The target is an M67 family metallopeptidase from an Alphaproteobacteria bacterium: MTVSAVSLAAADLAALARAAEETFPDEACAILEGTVTGTVVQVERVHLAPNVAADRRLAFEVDPRVLLRLHRELRGTPRDIVGVWHSHPDGNATPSATDFARTYDPSLAWIITGVTGAGATASRAFRVDSVAFAEVALTERRS

The starting design is a 64-residue minibinder: MEKLEYSIDEVIDFAIILLERGFPRNDIRSLGRLLYENFGEKTLEVMKEKGSKEQFERFIEIMQ

Here is the predicted structure of the unmutated complex.
Amino acid sequence: MTVSAVSLAAADLAALARAAEETFPDEACAILEGTVTGTVVQVERVHLAPNVAADRRLAFEVDPRVLLRLHRELRGTPRDIVGVWHSHPDGNATPSATDFARTYDPSLAWIITGVTGAGATASRAFRVDSVAFAEVALTERRS
Amino acid sequence: MEKLEYSIDEVIDFAIILLERGFPRNDIRSLGRLLYENFGEKTLEVMKEKGSKEQFERFIEIMQ
């Protein structure tokens, strides 16, 4: 199965944009919880996480306590960790070379929000395949 | 408040899941740092016992 789109509530996307603005000029990050329906990743909850990277302006590392908590809480439920969100303080919602990972899970979604001193800009969604990130549709739900 | 409420086995099992799923290198590194902070060198012993050779070598590479 290859991810074709990522869907999340408009309120969640707004909260992520605000988190990006509040964290600027550092990168902000979050873990995406949800389900997969066909080829669409359905984000149902967003979990803002402290960025514990050594240089937070240039990189992000999700506080692993958030990942551990979710792993334990979601065990035995139909929901899972389905993706990662982070902000780019250069305003460019494009994956960087430093975000690069050679191993991939095609069901794992990525959302990136560009942000500058003037505020959040675009948000874009991606899947990871064997060689690169590929952009996918990002849709907002009203519920 | 920095006391970890998880056993080393639980955290290593989760680290192996992240390796299998291809989570970002930085997420695995952050979890590895948490493991070292709470369990020290036992981290490598348990990872070697529970993970495949490939998973162990990849974990080492990620941690440096």

The site centers on a target helix with a hydrophobic face, formed by P64, L67 and L68, that binder Y6, V11, F14, L31 and L34 cover. Charged pairs surround it: binder E10 with target R72, binder R33 with target E61, and binder R21 with target D80. The loop between the binder's first two helices lays F23 against target I81 and L108, and P24 against target W110.

All structures and binding effects described here come from computation, and none has been measured. Each candidate carries substitutions in the binder and is compared with its parent, the best design up to that point.

## Candidate 1: positions 5 and 24

E5->Y with P24->A scores below the parent. In the binder's opening loop, E5 only grazes target R72, while Y5 makes a backbone hydrogen bond to it. In the loop after helix 1, A24 gives up proline's packing against target W110, along with its backbone rigidity. That loss may outweigh the new bond, though the two substitutions cannot be judged separately.

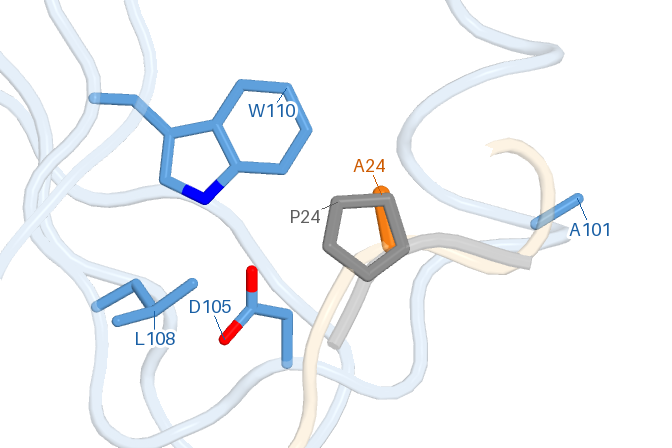
Binder P24->A near target D105, L108 and W110, with the old side chain gray, the new one orange and target residues blue, as in all close-ups. Each close-up shows one of several predicted models, with close polar atoms joined by dashes; the text counts only contacts that most of the models share.

## Candidate 2: position 34

L34->M is predicted to bind more weakly. From helix 2, leucine packs against target P64 and R65; methionine keeps P64 but trades R65 for L68. Both side chains are hydrophobic, so shape is the likelier issue: branched leucine may fit here better than a flexible, unbranched chain.

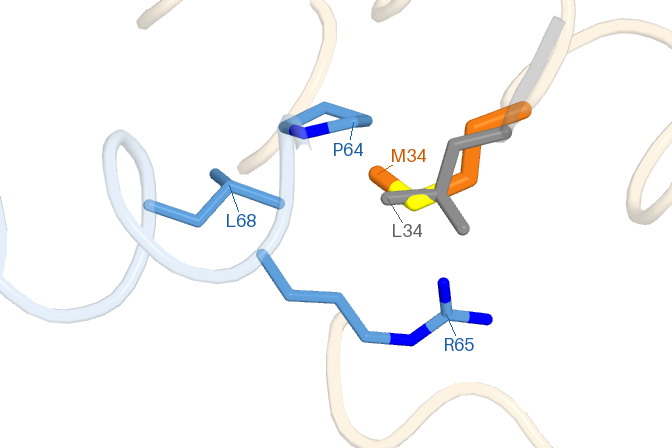
Binder L34->M beside target P64, R65 and L68.

## Candidate 3: positions 2 and 14

E2->K with F14->M underperforms in silico. Position 2, near the binder's terminus, brushes target R65 with either charge. On helix 1, M14 meets the same target residues as F14: L67, L68 and H71. Contacts alone therefore do not explain the drop. The flat ring may cover this surface better, or lysine may be unwelcome near an arginine.

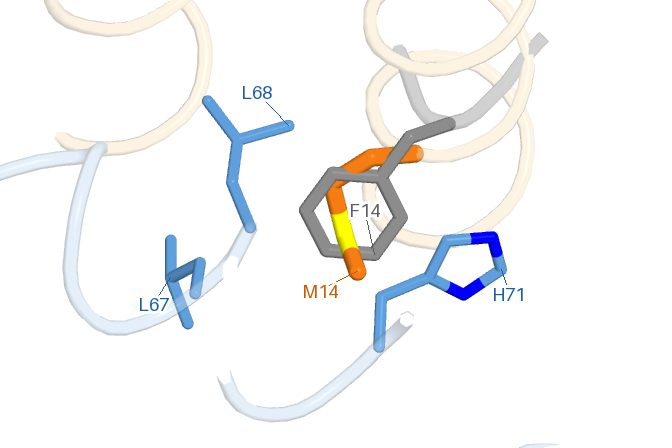
Binder F14->M against target L67, L68 and H71.

## Candidate 4: positions 11 and 30

V11->E with S30->Y is far inferior by the score. The complex cannot be modelled with confidence, so only the old contacts offer clues. Binder V11 rests on target L68, a poor partner for a charge. Binder S30 hydrogen-bonds to target E61 and sits against P64, where tyrosine may be too bulky. Either change could be responsible.

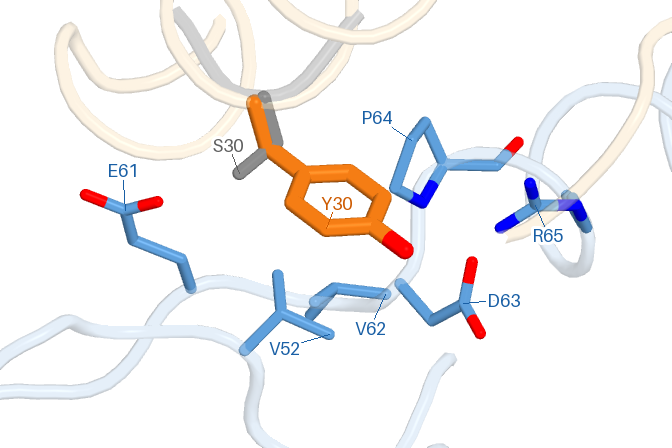
Binder S30->Y, laid onto the parent's pose, near target E61, V62, D63 and P64.

## Candidate 5: positions 26 and 35

N26->Q with L35->G is expected to hurt badly, and no reliable binding geometry emerges. In the parent, N26 hydrogen-bonds to the backbone of target F60 and packs against E61. Binder L35 makes no lasting target contact, but glycine removes its hydrophobic bulk and tends to destabilize helices. A weakened helix 2 is one plausible cause, although the longer amide at 26 could also contribute.

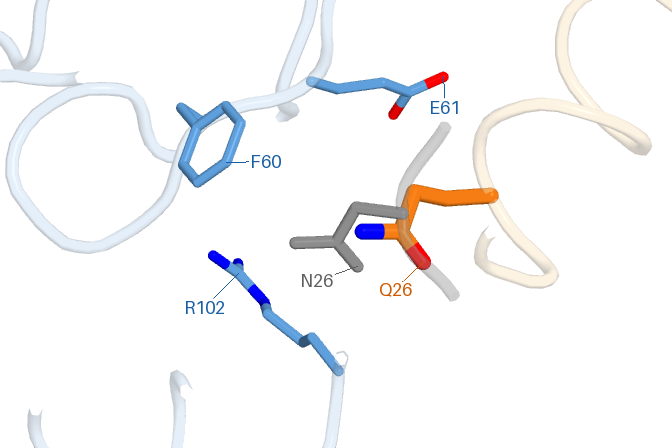
Binder N26->Q near target F60, E61 and R102.

## Candidate 6: positions 5 and 6

E5->L with Y6->D scores below the parent. Y6 lies across target L68 and R72, whereas D6 hardly reaches R72 despite its opposite charge, and L5 only skims both. Nearby, binder L4 gains packing on target R65 and a backbone hydrogen bond to R72, and binder E10 packs against R72. Binder L31, however, loses target L68. These rearrangements apparently do not replace the cover that the ring provides.

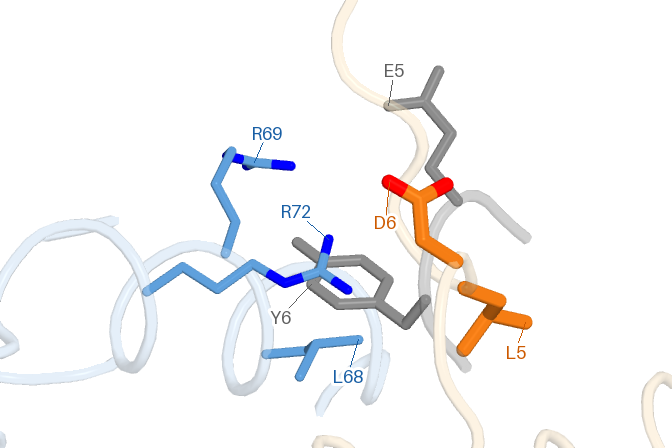
Binder Y6->D and E5->L near target L68, R69 and R72.

## Candidate 7: positions 5 and 6 again

E5->L with Y6->M is predicted to bind far more weakly, with no dependable placement on the target. Methionine is hydrophobic, yet it fares worse than aspartate in the same background, for reasons the contacts cannot show. Both results fit a preference for tyrosine against target L68 and R72, though the shared E5->L may carry part of the cost.

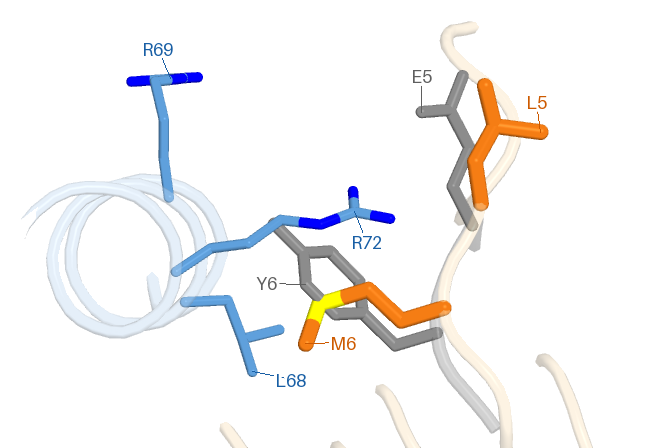
Binder Y6->M and E5->L near target L68, R69 and R72.

## Candidate 8: position 19

L19->I outperforms the parent in silico. Late in helix 1, leucine has no persistent target contact, and isoleucine only just reaches target Y104. So faint a contact does not explain the gain; moving the side chain's branch closer to the backbone may instead adjust the binder's own packing. I19 is carried forward in the new parent.

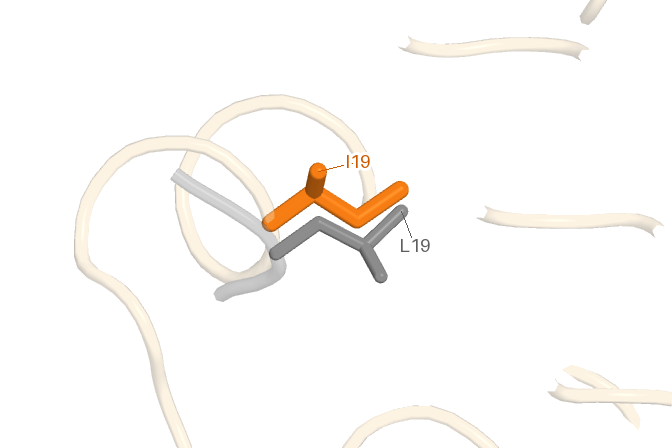
Binder L19->I, with no target residue close enough to be drawn.

## Candidate 9: position 23

F23->R is inferior by the score. Arginine keeps phenylalanine's packing on target I81 and L108, and adds salt bridges to D80 and D105 and a hydrogen bond to the I81 backbone. Meanwhile, binder R21 loses its own bond to that backbone, and binder P24 leaves target W110. In this parent, the new interactions seem to come at the neighbors' expense.

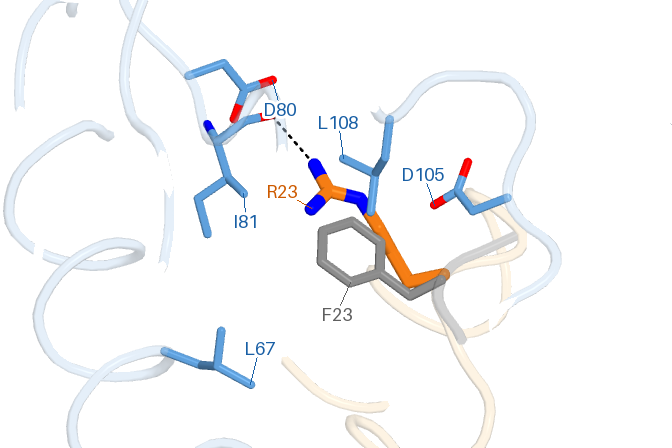
Binder F23->R among target L67, D80, I81, D105 and L108.

## Candidate 10: positions 26 and 33

N26->Q with R33->E scores far below the parent. On helix 2, Q26 packs against target R102 where N26 met E61. The charge reversal at 33 turns a salt bridge with target E61 into a close approach of like charges. Binder S30 gains packing on E61, while binder P24 loses target W110. Repulsion is the most evident suspect, though its effect is not isolated.

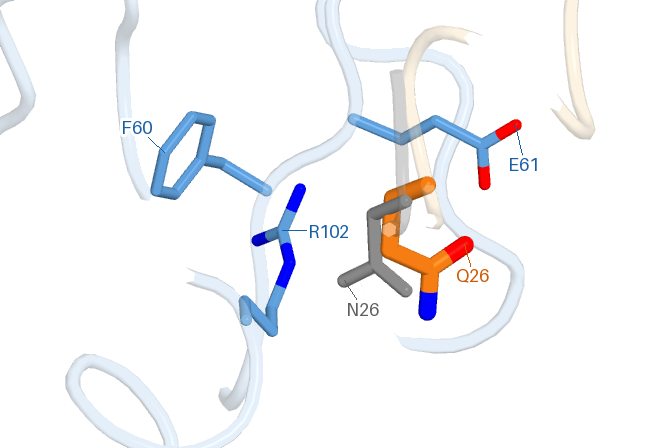
Binder N26->Q beside target F60, E61 and R102.

## Candidate 11: position 24

P24->L is expected to hurt. Leucine retains the contact with target W110 and also reaches F60 and T103, so broader contact does not ensure a better design. With alanine also part of a losing candidate, proline's value may lie in shaping the binder's loop.

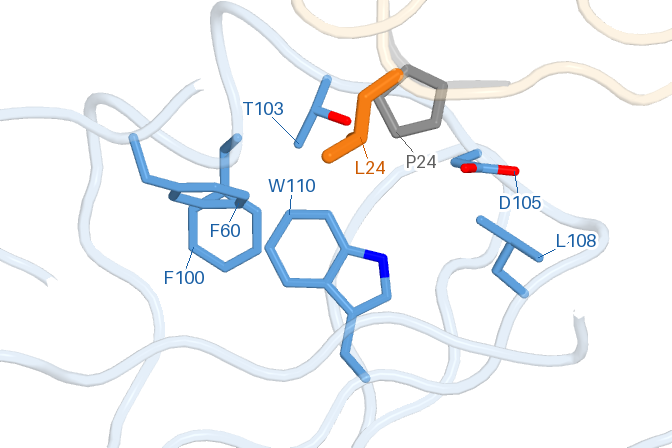
Binder P24->L near target F60, T103, L108 and W110.

## Candidate 12: position 17

I17->S underperforms by a wide margin in silico. Isoleucine makes only glancing contact with target H71, serine makes no steady contact, and binder S30 picks up packing on target E61. These small shifts do not account for the result. A small polar residue may leave helix 1 less well supported, or expose the packing around it.

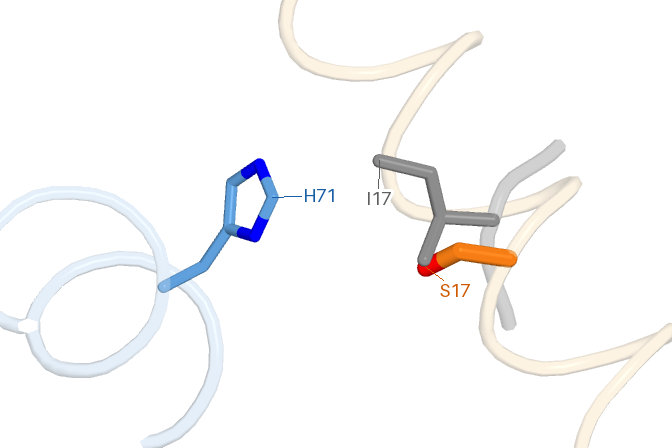
Binder I17->S beside target H71.

## Candidate 13: position 10

E10->Q is predicted to bind much more weakly, and the binder's position becomes uncertain. In the parent, this helix 1 glutamate forms salt bridges with target R72 and R75. Glutamine has nearly the same size and shape but no charge, which strongly suggests that the negative charge anchors this end of the interface.

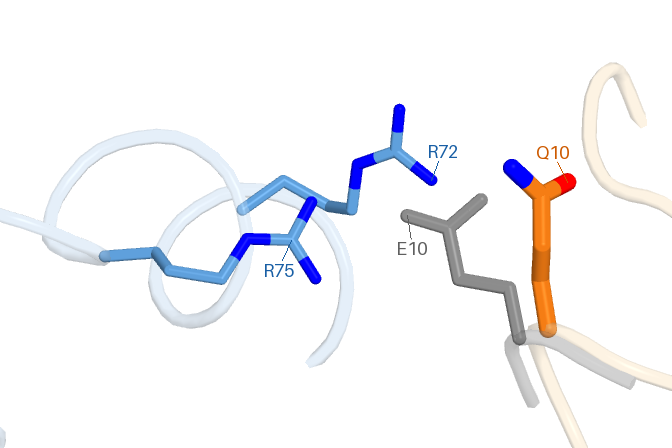
Binder E10->Q facing target R72 and R75.

## Candidate 14: positions 26 and 27

N26->Q with D27->W is superior by the score. Q26 only lightly touches target F60 and E61, where N26 packed against E61. D27 holds a carboxylate against hydrophobic target L67, whereas W27 spreads over target I31, L67, I81, V84 and L108. Binder R21 loses its hydrogen bond to the target I81 backbone, and binder F23 no longer packs on I81.

Filling this hydrophobic pocket probably drives the gain, but tryptophan is never tested alone. Both substitutions pass into the new parent.

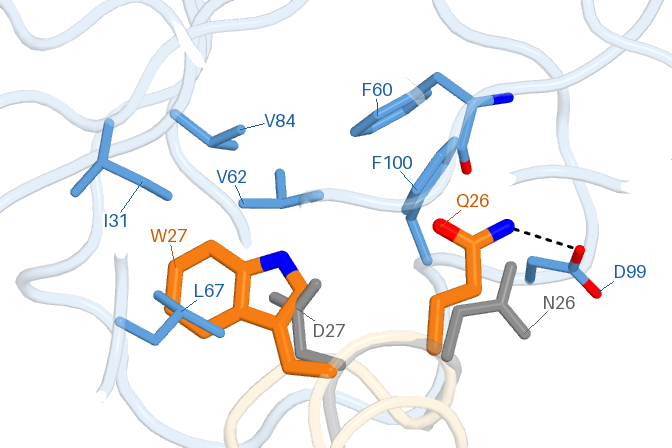
Binder D27->W and N26->Q near target I31, F60, V62, L67 and V84.

## Candidate 15: positions 23 and 31

F23->M with L31->F is far inferior by the score. Binder F23 now rests on target D105 and L108, and methionine keeps only L108. On helix 2, phenylalanine adds target P64 to the L68 contact that leucine makes. The larger ring may crowd the interface, or the loop may lose support; the pairing leaves this unresolved.

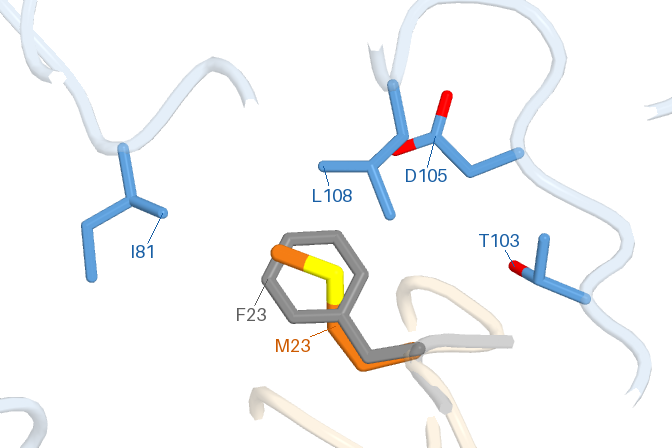
Binder F23->M near target I81, T103, D105 and L108.

## Candidate 16: position 58

R58->I scores about level with the parent. Neither side chain, out on helix 4, holds a steady target contact, which fits the neutral result. A backbone hydrogen bond appears between binder G22 and target D105 without evident benefit, and the substitution is not kept.

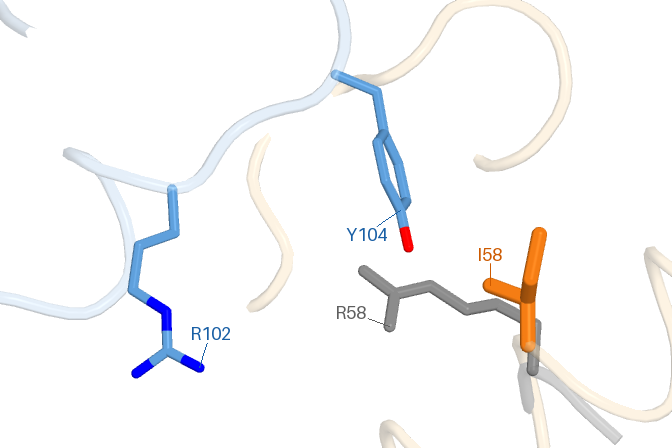
Binder R58->I with target R102 and Y104.

## Candidate 17: position 23

F23->R, now in the parent carrying Q26 and W27, is predicted to bind more tightly. In place of phenylalanine's packing on target D105 and L108, arginine forms salt bridges with D80 and D105 and hydrogen bonds to S107 and the I81 backbone. Binder P24 also gains packing on target D105.

The same substitution loses in candidate 9, so context matters. Here binder W27 already covers target I81 and L108, and binder R21 has already released the I81 backbone. Arginine can plausibly add its polar interactions with little left to displace, and it is kept.

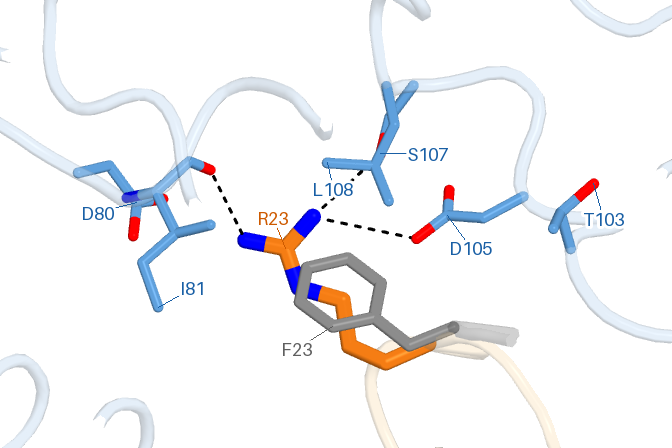
Binder F23->R near target D80, I81, D105, S107 and L108.

## The resulting design

Candidate 17 is the best overall. It combines L19->I, F23->R, N26->Q and D27->W, has a confidently modelled interface, and scores far above the starting design.

Its sequence is: MEKLEYSIDEVIDFAIILIERGRPRQWIRSLGRLLYENFGEKTLEVMKEKGSKEQFERFIEIMQ

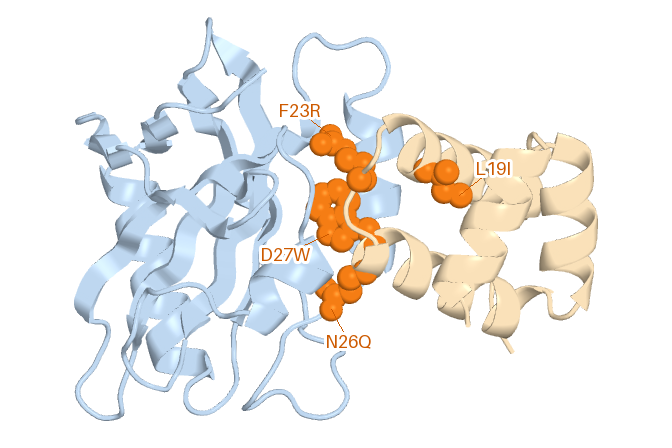
The whole final complex, with the target pale blue, the binder pale orange and side chains that differ from the start as orange spheres.

## What this target wants

The predictions favor a closely fitted hydrophobic center. Binder Y6, V11, F14, L31 and L34 cover the target helix around P64, L67 and L68, with aromatic rings at 6 and 14 and aliphatic side chains at the others. A large aromatic at binder 27 appears to suit the pocket lined by target I31, L67, I81, V84 and L108.

Around that center, the predictions favor complementary charges: an acid at binder 10 for target R72, and arginines at binder 33 for target E61 and at binder 21 for target D80. Arginine at binder 23 suits target D80 and D105, but helps only with Q26 and W27 present. Small, polar S30 and the amide at 26 supply hydrogen bonds to target E61 and the F60 backbone. Proline at 24 and isoleucines at 17 and 19 are also preferred, perhaps for maintaining the binder's shape.

The clearest changes to avoid are neutralizing binder E10, shrinking I17 to serine, and replacing P24 or L34 on the assumption that another hydrophobic residue will do. Paired substitutions add more tentative warnings against an acid at binder 11 or 33, bulk at 30 or 31, glycine at 35, and methionine in place of the aromatic rings.